The target is a DUF5640 domain-containing protein, or possibly a single domain of it. The binding site is made mostly of strands and loops, with a mixture of aromatic, aliphatic and charged side chains. The binder is a 121-residue nanobody, numbered sequentially along its chain rather than by an antibody convention.

Target sequence: MKQFYLLAIVATLITACDGLKAIPSEKKSYIGTWQGEYMAITITSDAKINYKYKKDTVSKTIQAPIFEFIGNDFKVSVSGLNTVFVVSKVPYFEDGVWKMVIDDQLVIRKNALYL

Starting nanobody: QVQLVESGGGLVQAGGSLRLSCAASGFTFSNVDMHWYRQAPGKEREWVAAIEYDGDETHYADSVKGRFTISRDNAKNTVYLQMNSLKPEDTAVYYCNVLDVGESGTLEYYWGQGTQVTVSA

Folding the sequences together gives this model.
Amino acid sequence: MKQFYLLAIVATLITACDGLKAIPSEKKSYIGTWQGEYMAITITSDAKINYKYKKDTVSKTIQAPIFEFIGNDFKVSVSGLNTVFVVSKVPYFEDGVWKMVIDDQLVIRKNALYL
Amino acid sequence: QVQLVESGGGLVQAGGSLRLSCAASGFTFSNVDMHWYRQAPGKEREWVAAIEYDGDETHYADSVKGRFTISRDNAKNTVYLQMNSLKPEDTAVYYCNVLDVGESGTLEYYWGQGTQVTVSA
């Protein structure tokens, strides 16, 4: 029998909070649309995310408010389920672009050329 | 489509100043970060400066910090590079740039034709 590592999704009915109303000033650099090889995430100034992931046949979409920051990481709650986005390298400016590492992916901040 | 037109280059003595301009069209200028790059003879194009879409933050390569100032006028769709205390090593073709990020995280660069800056000793 193979051992399975079950991803423990902590769904809590106690999380009745609406989440953050705005990105904290010390996290302002997180704001933007970030594009990686397998994911894109938009983080808005009013502390909401629009996340898309696509790799092989796996596709995920999350649209949710940010509930809290935990150090560099942040938690979102969707339908009573919590998801933590791990930011292992906070936004940094390198050679003309903003980068960060989130969910073990290097992402680059996009411009909004055609809005 | 993106169009970028640089101007203001020329010949200047070391210690002098020049102001470059870049007129932009074909995209929503006030939504995008703008950049200057330069390419000296025989060298790869290198990043010089960036200004964020709203003008709140500017970034500079170490080689130009304290001497160059990037600015923008969103009403005129124009970005500027004020170059002071020019040195012979600043001799290059200067390019205005808009950077876009493709679906897989690849960088897509849009360039103007460039403007020549020559700094004589």

In the starting complex, the nanobody's CDR1 lies along target residues Asn111 to Leu113, and its CDR3 meets Gln35, Val97, Ile108 and Lys110. CDR2 and the framework residue Trp47 face the region around target Phe93 and Trp98. Binder Asp33 and Glu52 form salt bridges with target Arg109, as binder Asp56 does with target Lys28. All structures and binding effects described here are computed, not measured. Each candidate is built from the best design so far and compared with it.

For the V32A candidate, predicted affinity for the target rises. Val32, in CDR1, rests against target Asn111 and Leu113, whereas alanine keeps only the Asn111 contact. Meanwhile, binder Thr28 gains a hydrogen bond to the Leu113 backbone. The smaller side chain may let the loop settle more favorably against the target's main chain. V32A is carried forward.

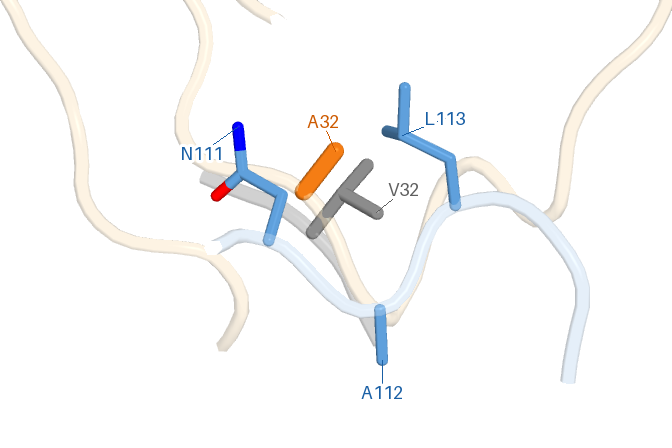
V32A beside target Asn111, Ala112 and Leu113, with the old side chain in gray, the new one in orange and target residues in blue. Dashes in these pictures mark polar contacts in a single prediction; a bond that most other predictions lack is treated as absent in the text.

With F27P introduced, the computed affinity falls sharply, and the nanobody can no longer be placed reliably on the target. Phe27 in CDR1 lies against target Leu113. Proline removes the aromatic ring and constrains the backbone next to Thr28, so it probably disturbs both hydrophobic packing and the neighboring hydrogen bonds.

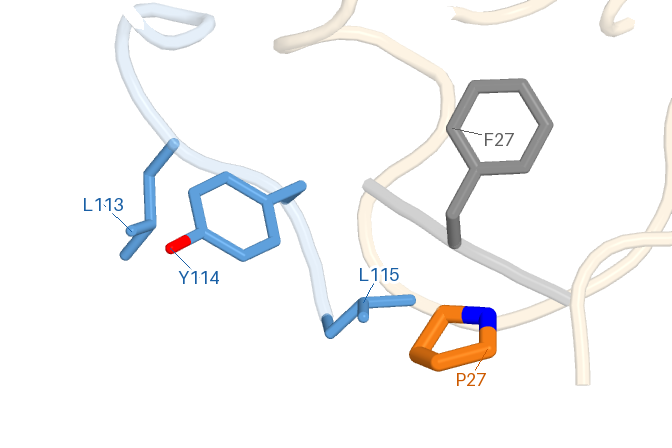
F27P near target Leu113, Tyr114 and Leu115.

The verdict on L99Q is that predicted binding worsens. Leu99 in CDR3 packs against target Val97 and makes a backbone hydrogen bond to Asn111. Glutamine preserves that bond but loses the packing. Although binder Leu107 now reaches Val97, the result suggests that a polar amide is a poor substitute beside this hydrophobic residue.

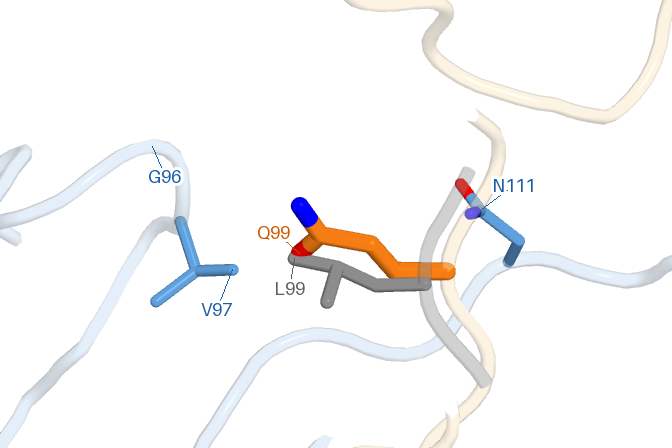
L99Q with target Gly96, Val97 and Asn111.

With N31Y and V101Y applied, binding is expected to be greatly reduced, and no dependable pose emerges. Asn31 in CDR1 touches target Ala112 and hydrogen-bonds to its backbone, while Val101 in CDR3 sits among target Gln35, Ile108 and Lys110. Tyrosine could be too large at either position, but the two effects cannot be separated.

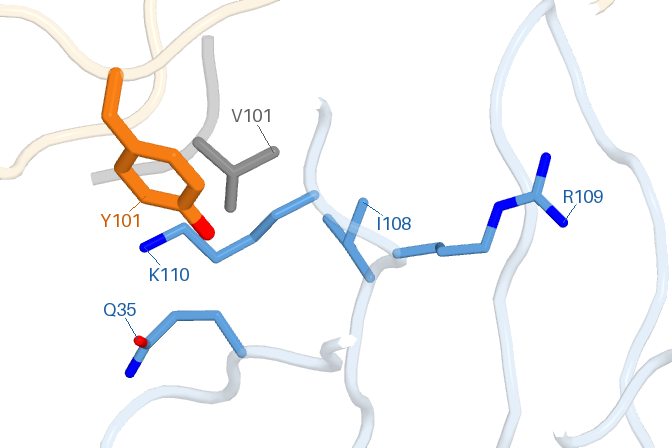
V101Y, laid onto the earlier design's pose, with target Gln35, Ile108, Arg109 and Lys110.

Combining A32R with D100E brings a steep decline in modelled affinity and leaves the binding orientation uncertain. Ala32 contacts target Asn111, and Asp100 in CDR3 contacts Leu113. Both mutations lengthen side chains facing the same short stretch of target, so crowding is plausible. Arginine also introduces a positive charge.

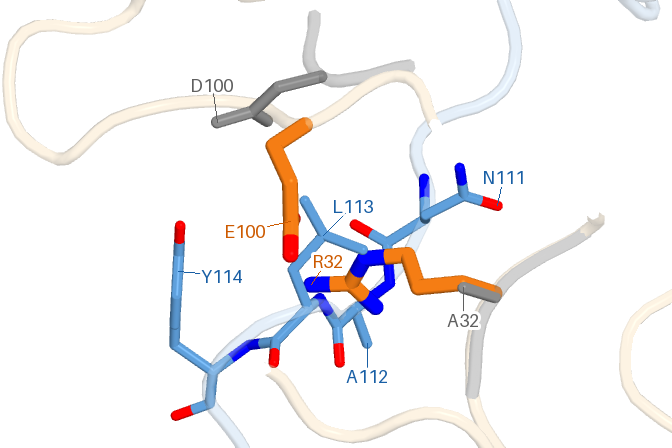
A32R and D100E, laid onto the earlier design's pose, beside target Asn111 through Tyr114.

For the candidate carrying G105N and L107D, predicted affinity drops far below that of the best design so far. In CDR3, Gly105 only grazes target Gln35, Gly36 and Ile108, while Leu107 packs against Ile108. There is no trustworthy complex to inspect, but a carboxylate would be a poor partner for isoleucine, and asparagine may not fit where glycine did.

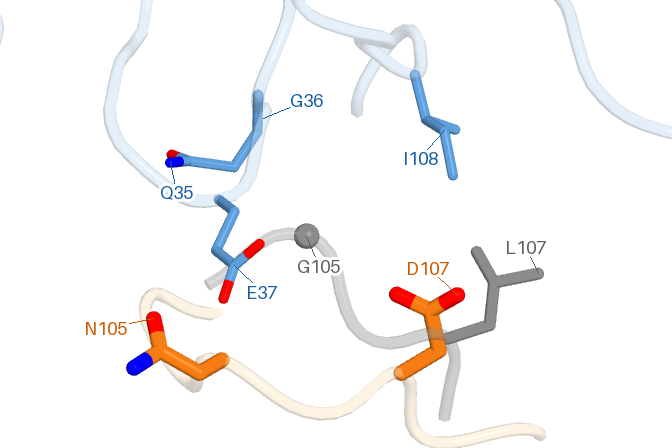
G105N and L107D, laid onto the earlier design's pose, near target Gln35, Gly36, Glu37 and Ile108.

When D100L is introduced alone, computed affinity falls heavily and the pose becomes unreliable. Leucine might seem a natural partner for target Leu113, which Asp100 touches, so the contacts do not explain the result. Aspartate's short, polar side chain may help to hold CDR3 in shape.

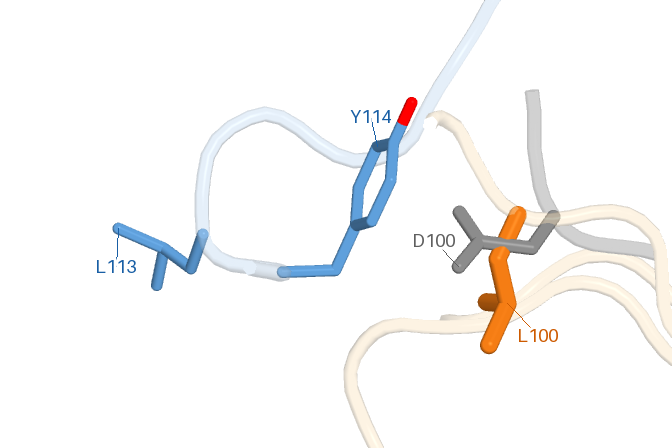
D100L beside target Leu113 and Tyr114.

For E103D, the predicted verdict is essentially no change. This CDR3 residue hydrogen-bonds to target Gln35 through its backbone, both before and after the mutation. Shortening a side chain while keeping its charge need not disturb such a bond. The best design so far keeps Glu103.

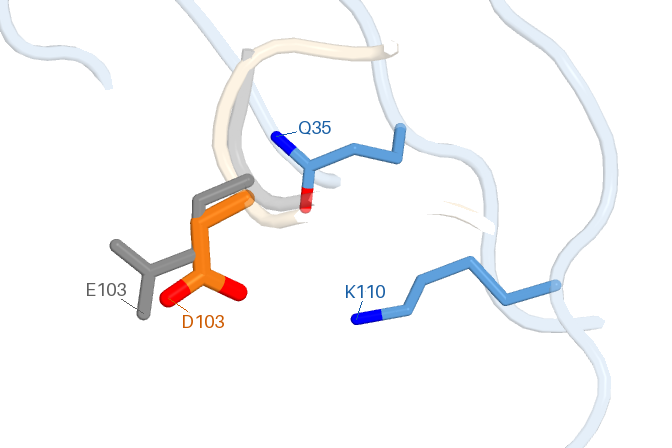
E103D near target Gln35 and Lys110.

With G105V applied, binding is predicted to be much weaker, with no well-defined placement of the nanobody. This time the loss can be assigned to position 105 alone. Glycine's light contact with target Gln35, Gly36 and Ile108 suggests that it matters by leaving room, or by permitting a backbone conformation that other residues disfavor.

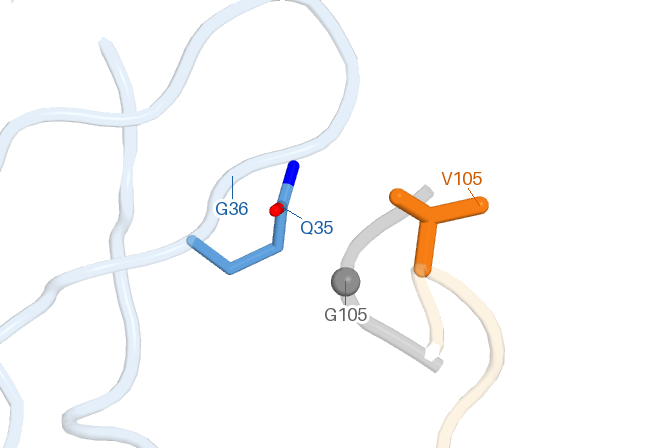
G105V, laid onto the earlier design's pose, with target Gln35 and Gly36.

G26I together with L99F shows no real departure in modelled affinity from the best design so far. Phe99 retains leucine's packing on target Val97 and the backbone bond to Asn111, consistent with a preference for hydrophobic residues here. In CDR1, Ile26 loses glycine's faint contact with target Tyr114. Also lost are the side-chain bonds from binder Thr28 and Asn31 to the target backbone, and the contact of binder Ala32 with Asn111. Opposing effects may cancel, and neither mutation is kept.

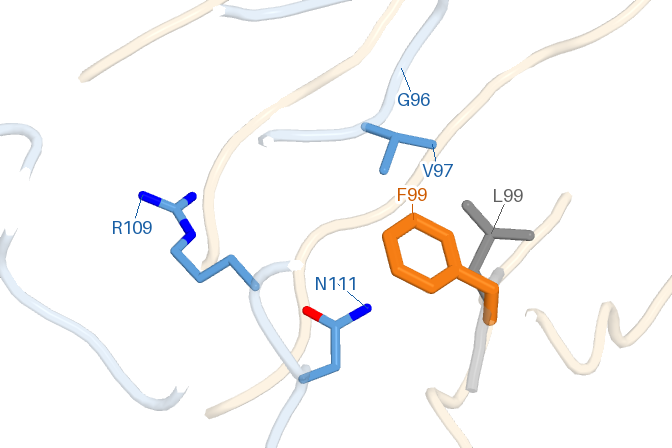
L99F with target Gly96, Val97, Arg109 and Asn111.

For the N31D and S104Y candidate, predicted affinity falls a long way and no convincing pose remains. Aspartate is about the size of Asn31, but its side chain cannot donate a hydrogen bond to the backbone of target Ala112. Ser104 in CDR3 skims target Gln35, Gly36 and Glu37, where a tyrosine ring might not fit. Either mutation could be responsible.

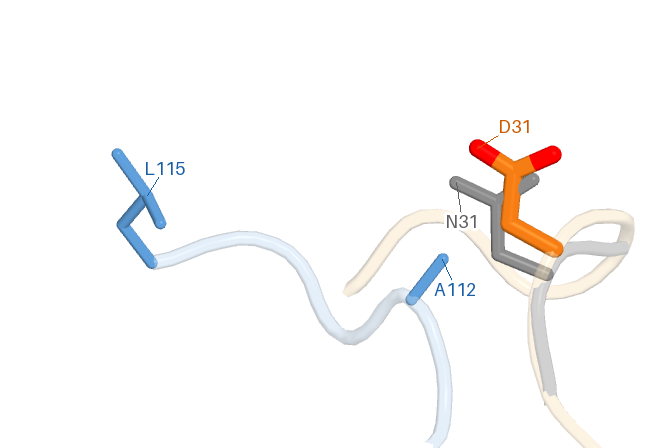
N31D near target Ala112 and Leu115.

With E57I and T106D introduced, computed affinity holds roughly steady. Glu57 in CDR2 only brushes target Trp98, and isoleucine makes no lasting contact. Position 106 in CDR3 has no persistent target partner as either threonine or aspartate. Such peripheral positions probably explain the indifference, and the mutations are set aside.

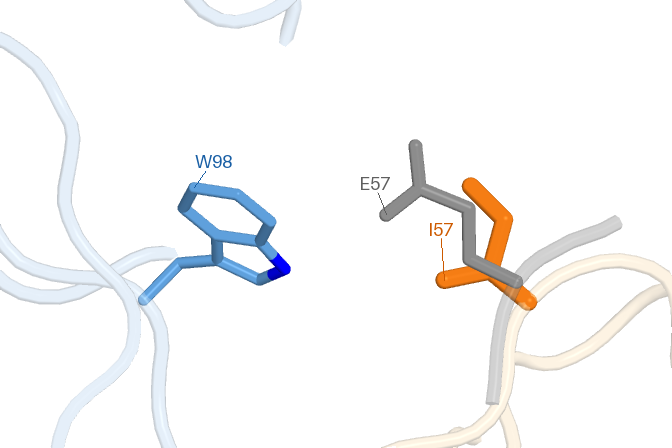
E57I beside target Trp98.

The verdict on D100K, G102S and L107H together is much poorer predicted binding, without a reliable complex. Within CDR3, they reverse the charge beside target Leu113, replace a glycine at the edge of Gln35, and put a more polar ring against Ile108. None can be singled out, although every candidate that replaces Asp100 has lost its pose.

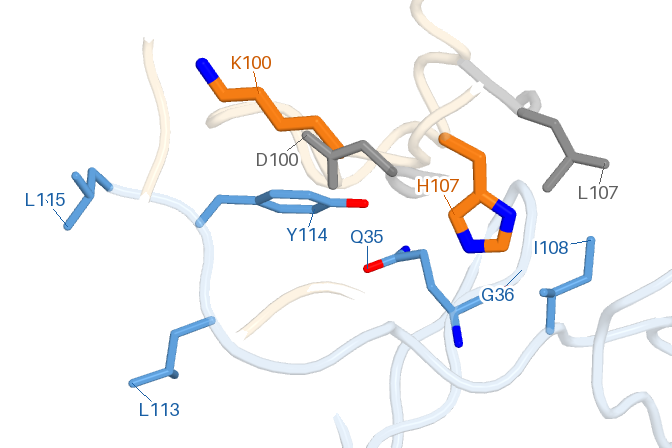
D100K and L107H with target Gln35, Gly36, Ile108 and Leu113 through Leu115.

With A50Y and L99I applied, binding is predicted to be greatly enhanced. Ala50 in CDR2 contacts target Phe93, and tyrosine keeps that contact while adding a hydrogen bond to Trp98. Its ring and hydroxyl seem well suited to this aromatic patch. Ile99 preserves the Val97 packing and the backbone bond to Asn111. Binder Glu52 gives up its own bond to Trp98, and Trp47 loses contact with target Gly96. Tyr50 offers the more visible explanation, but it is not tested alone. Both mutations are carried forward.

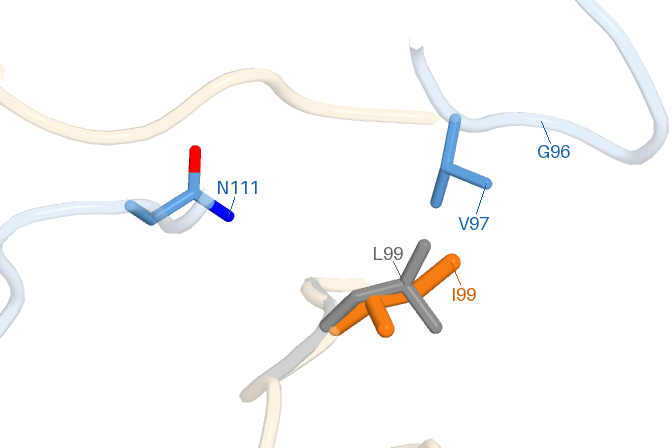
L99I with target Gly96, Val97 and Asn111.

The CDR3 mutations G102L, S104G and E108Y together improve modelled affinity over the best design so far. Their own contacts scarcely change: position 102 still grazes target Gln35, position 104 still skims Gln35 to Glu37, and position 108 has no stable partner. However, binder Val101 gains a backbone hydrogen bond to target Lys110, while Glu103 loses its bond to Gln35. This exchange suggests a small rearrangement of the loop. All three mutations are retained.

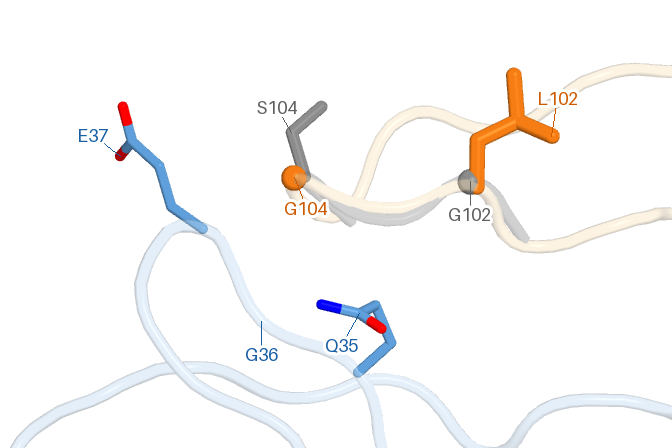
S104G and G102L near target Gln35, Gly36 and Glu37.

For the candidate with E57I and G105T, predicted affinity falls. Glu57 now packs against target Trp98, and isoleucine does likewise. Thr105 presses on target Gly36 and Ile108, which glycine hardly touched, so closer contact need not be beneficial. Since E57I appeared earlier in a neutral pair, threonine is the likelier cause, though the background has changed. The pose survives, but none of the tested replacements seems to suit this spot as well as glycine.

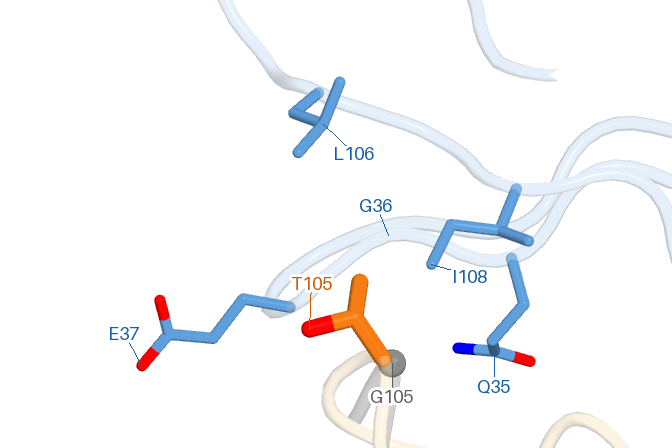
G105T with target Gln35, Gly36, Glu37, Leu106 and Ile108.

With D33S, E52L and D56N introduced, computed affinity falls sharply. Asp33 in CDR1 and Glu52 in CDR2 both lose their salt bridges to target Arg109, and Ser33 also lacks the backbone bond to Asn111. Asn56 loses what had become a marginal contact with target Lys28. Elsewhere, binder Phe27 shifts from target Leu113 to Leu115, and Thr28 and Asn31 lose hydrogen bonds to the target backbone. New packing by binder Asn31 on Leu113 and Trp47 on Gly96 does not compensate. Leaving Arg109 without its acidic partners is a likely cause, although no mutation is isolated.

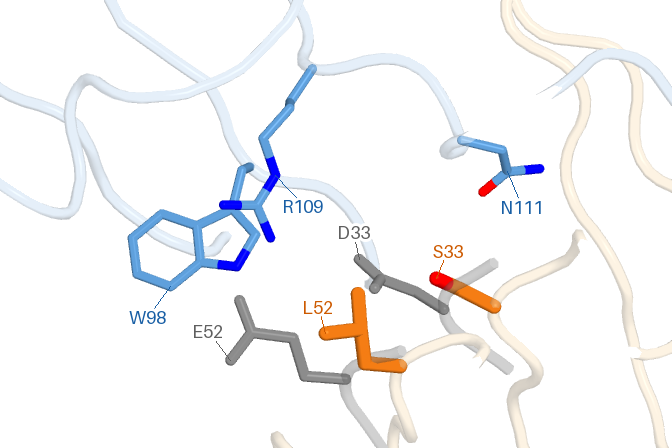
D33S and E52L with target Trp98, Arg109 and Asn111.

For A32V, L102G and G104S, which restore three starting residues, the verdict is weaker predicted binding. Val32 regains its contact with target Leu113, and binder Phe27 picks up target Tyr114, while positions 102 and 104 keep their light contacts. The decline agrees with the earlier preference for Ala32, though the CDR3 reversions may contribute. It also suggests that the retained Tyr108 cannot make up for these changes. The reversions are not kept.

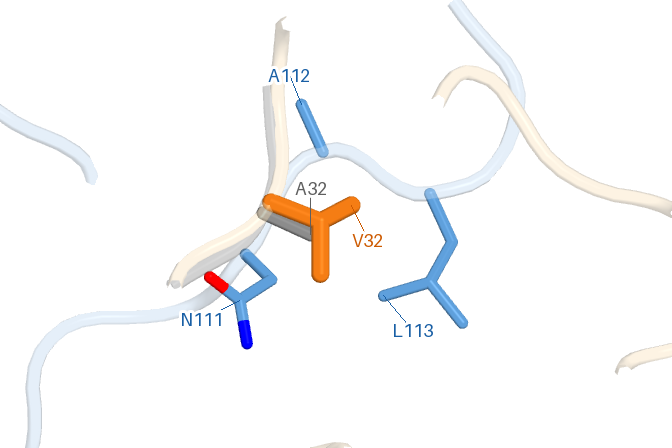
A32V beside target Asn111, Ala112 and Leu113.

The best design overall carries V32A, A50Y, L99I, G102L, S104G and E108Y. It is predicted to bind far better than the starting nanobody, and its interface is modelled with confidence.

Final nanobody: QVQLVESGGGLVQAGGSLRLSCAASGFTFSNADMHWYRQAPGKEREWVAYIEYDGDETHYADSVKGRFTISRDNAKNTVYLQMNSLKPEDTAVYYCNVIDVLEGGTLYYYWGQGTQVTVSA

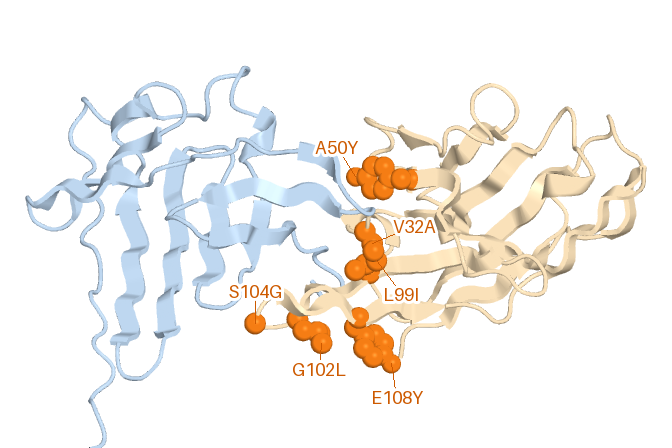
The whole final complex, with the target in pale blue, the binder in pale orange and side chains that differ from the start as orange spheres.

The predictions favor a binder that follows the target's Asn111 to Leu115 loop closely. Phe27 supplies a hydrophobic ring for target Leu113, Thr28 and Asn31 hydrogen-bond to the target backbone, and position 32 does best as a small alanine. Acidic side chains at binder positions 33 and 52 pair with target Arg109. The aromatic patch of target Phe93 and Trp98 appears to suit Tyr50, which can both pack and hydrogen-bond.

In CDR3, the predictions favor a hydrophobic residue at 99 against target Val97, along with retention of Asp100, the compact Val101, Gly105, and Leu107 against target Ile108. Leu102, Gly104 and Tyr108 are supported only in combination. The clearest changes to avoid are proline at 27, glutamine at 99, leucine at 100 and valine at 105. Evidence from combined mutations also argues against bulky residues at 31, 32 and 101, polar or charged residues at 107, and removal of the acidic partners of Arg109.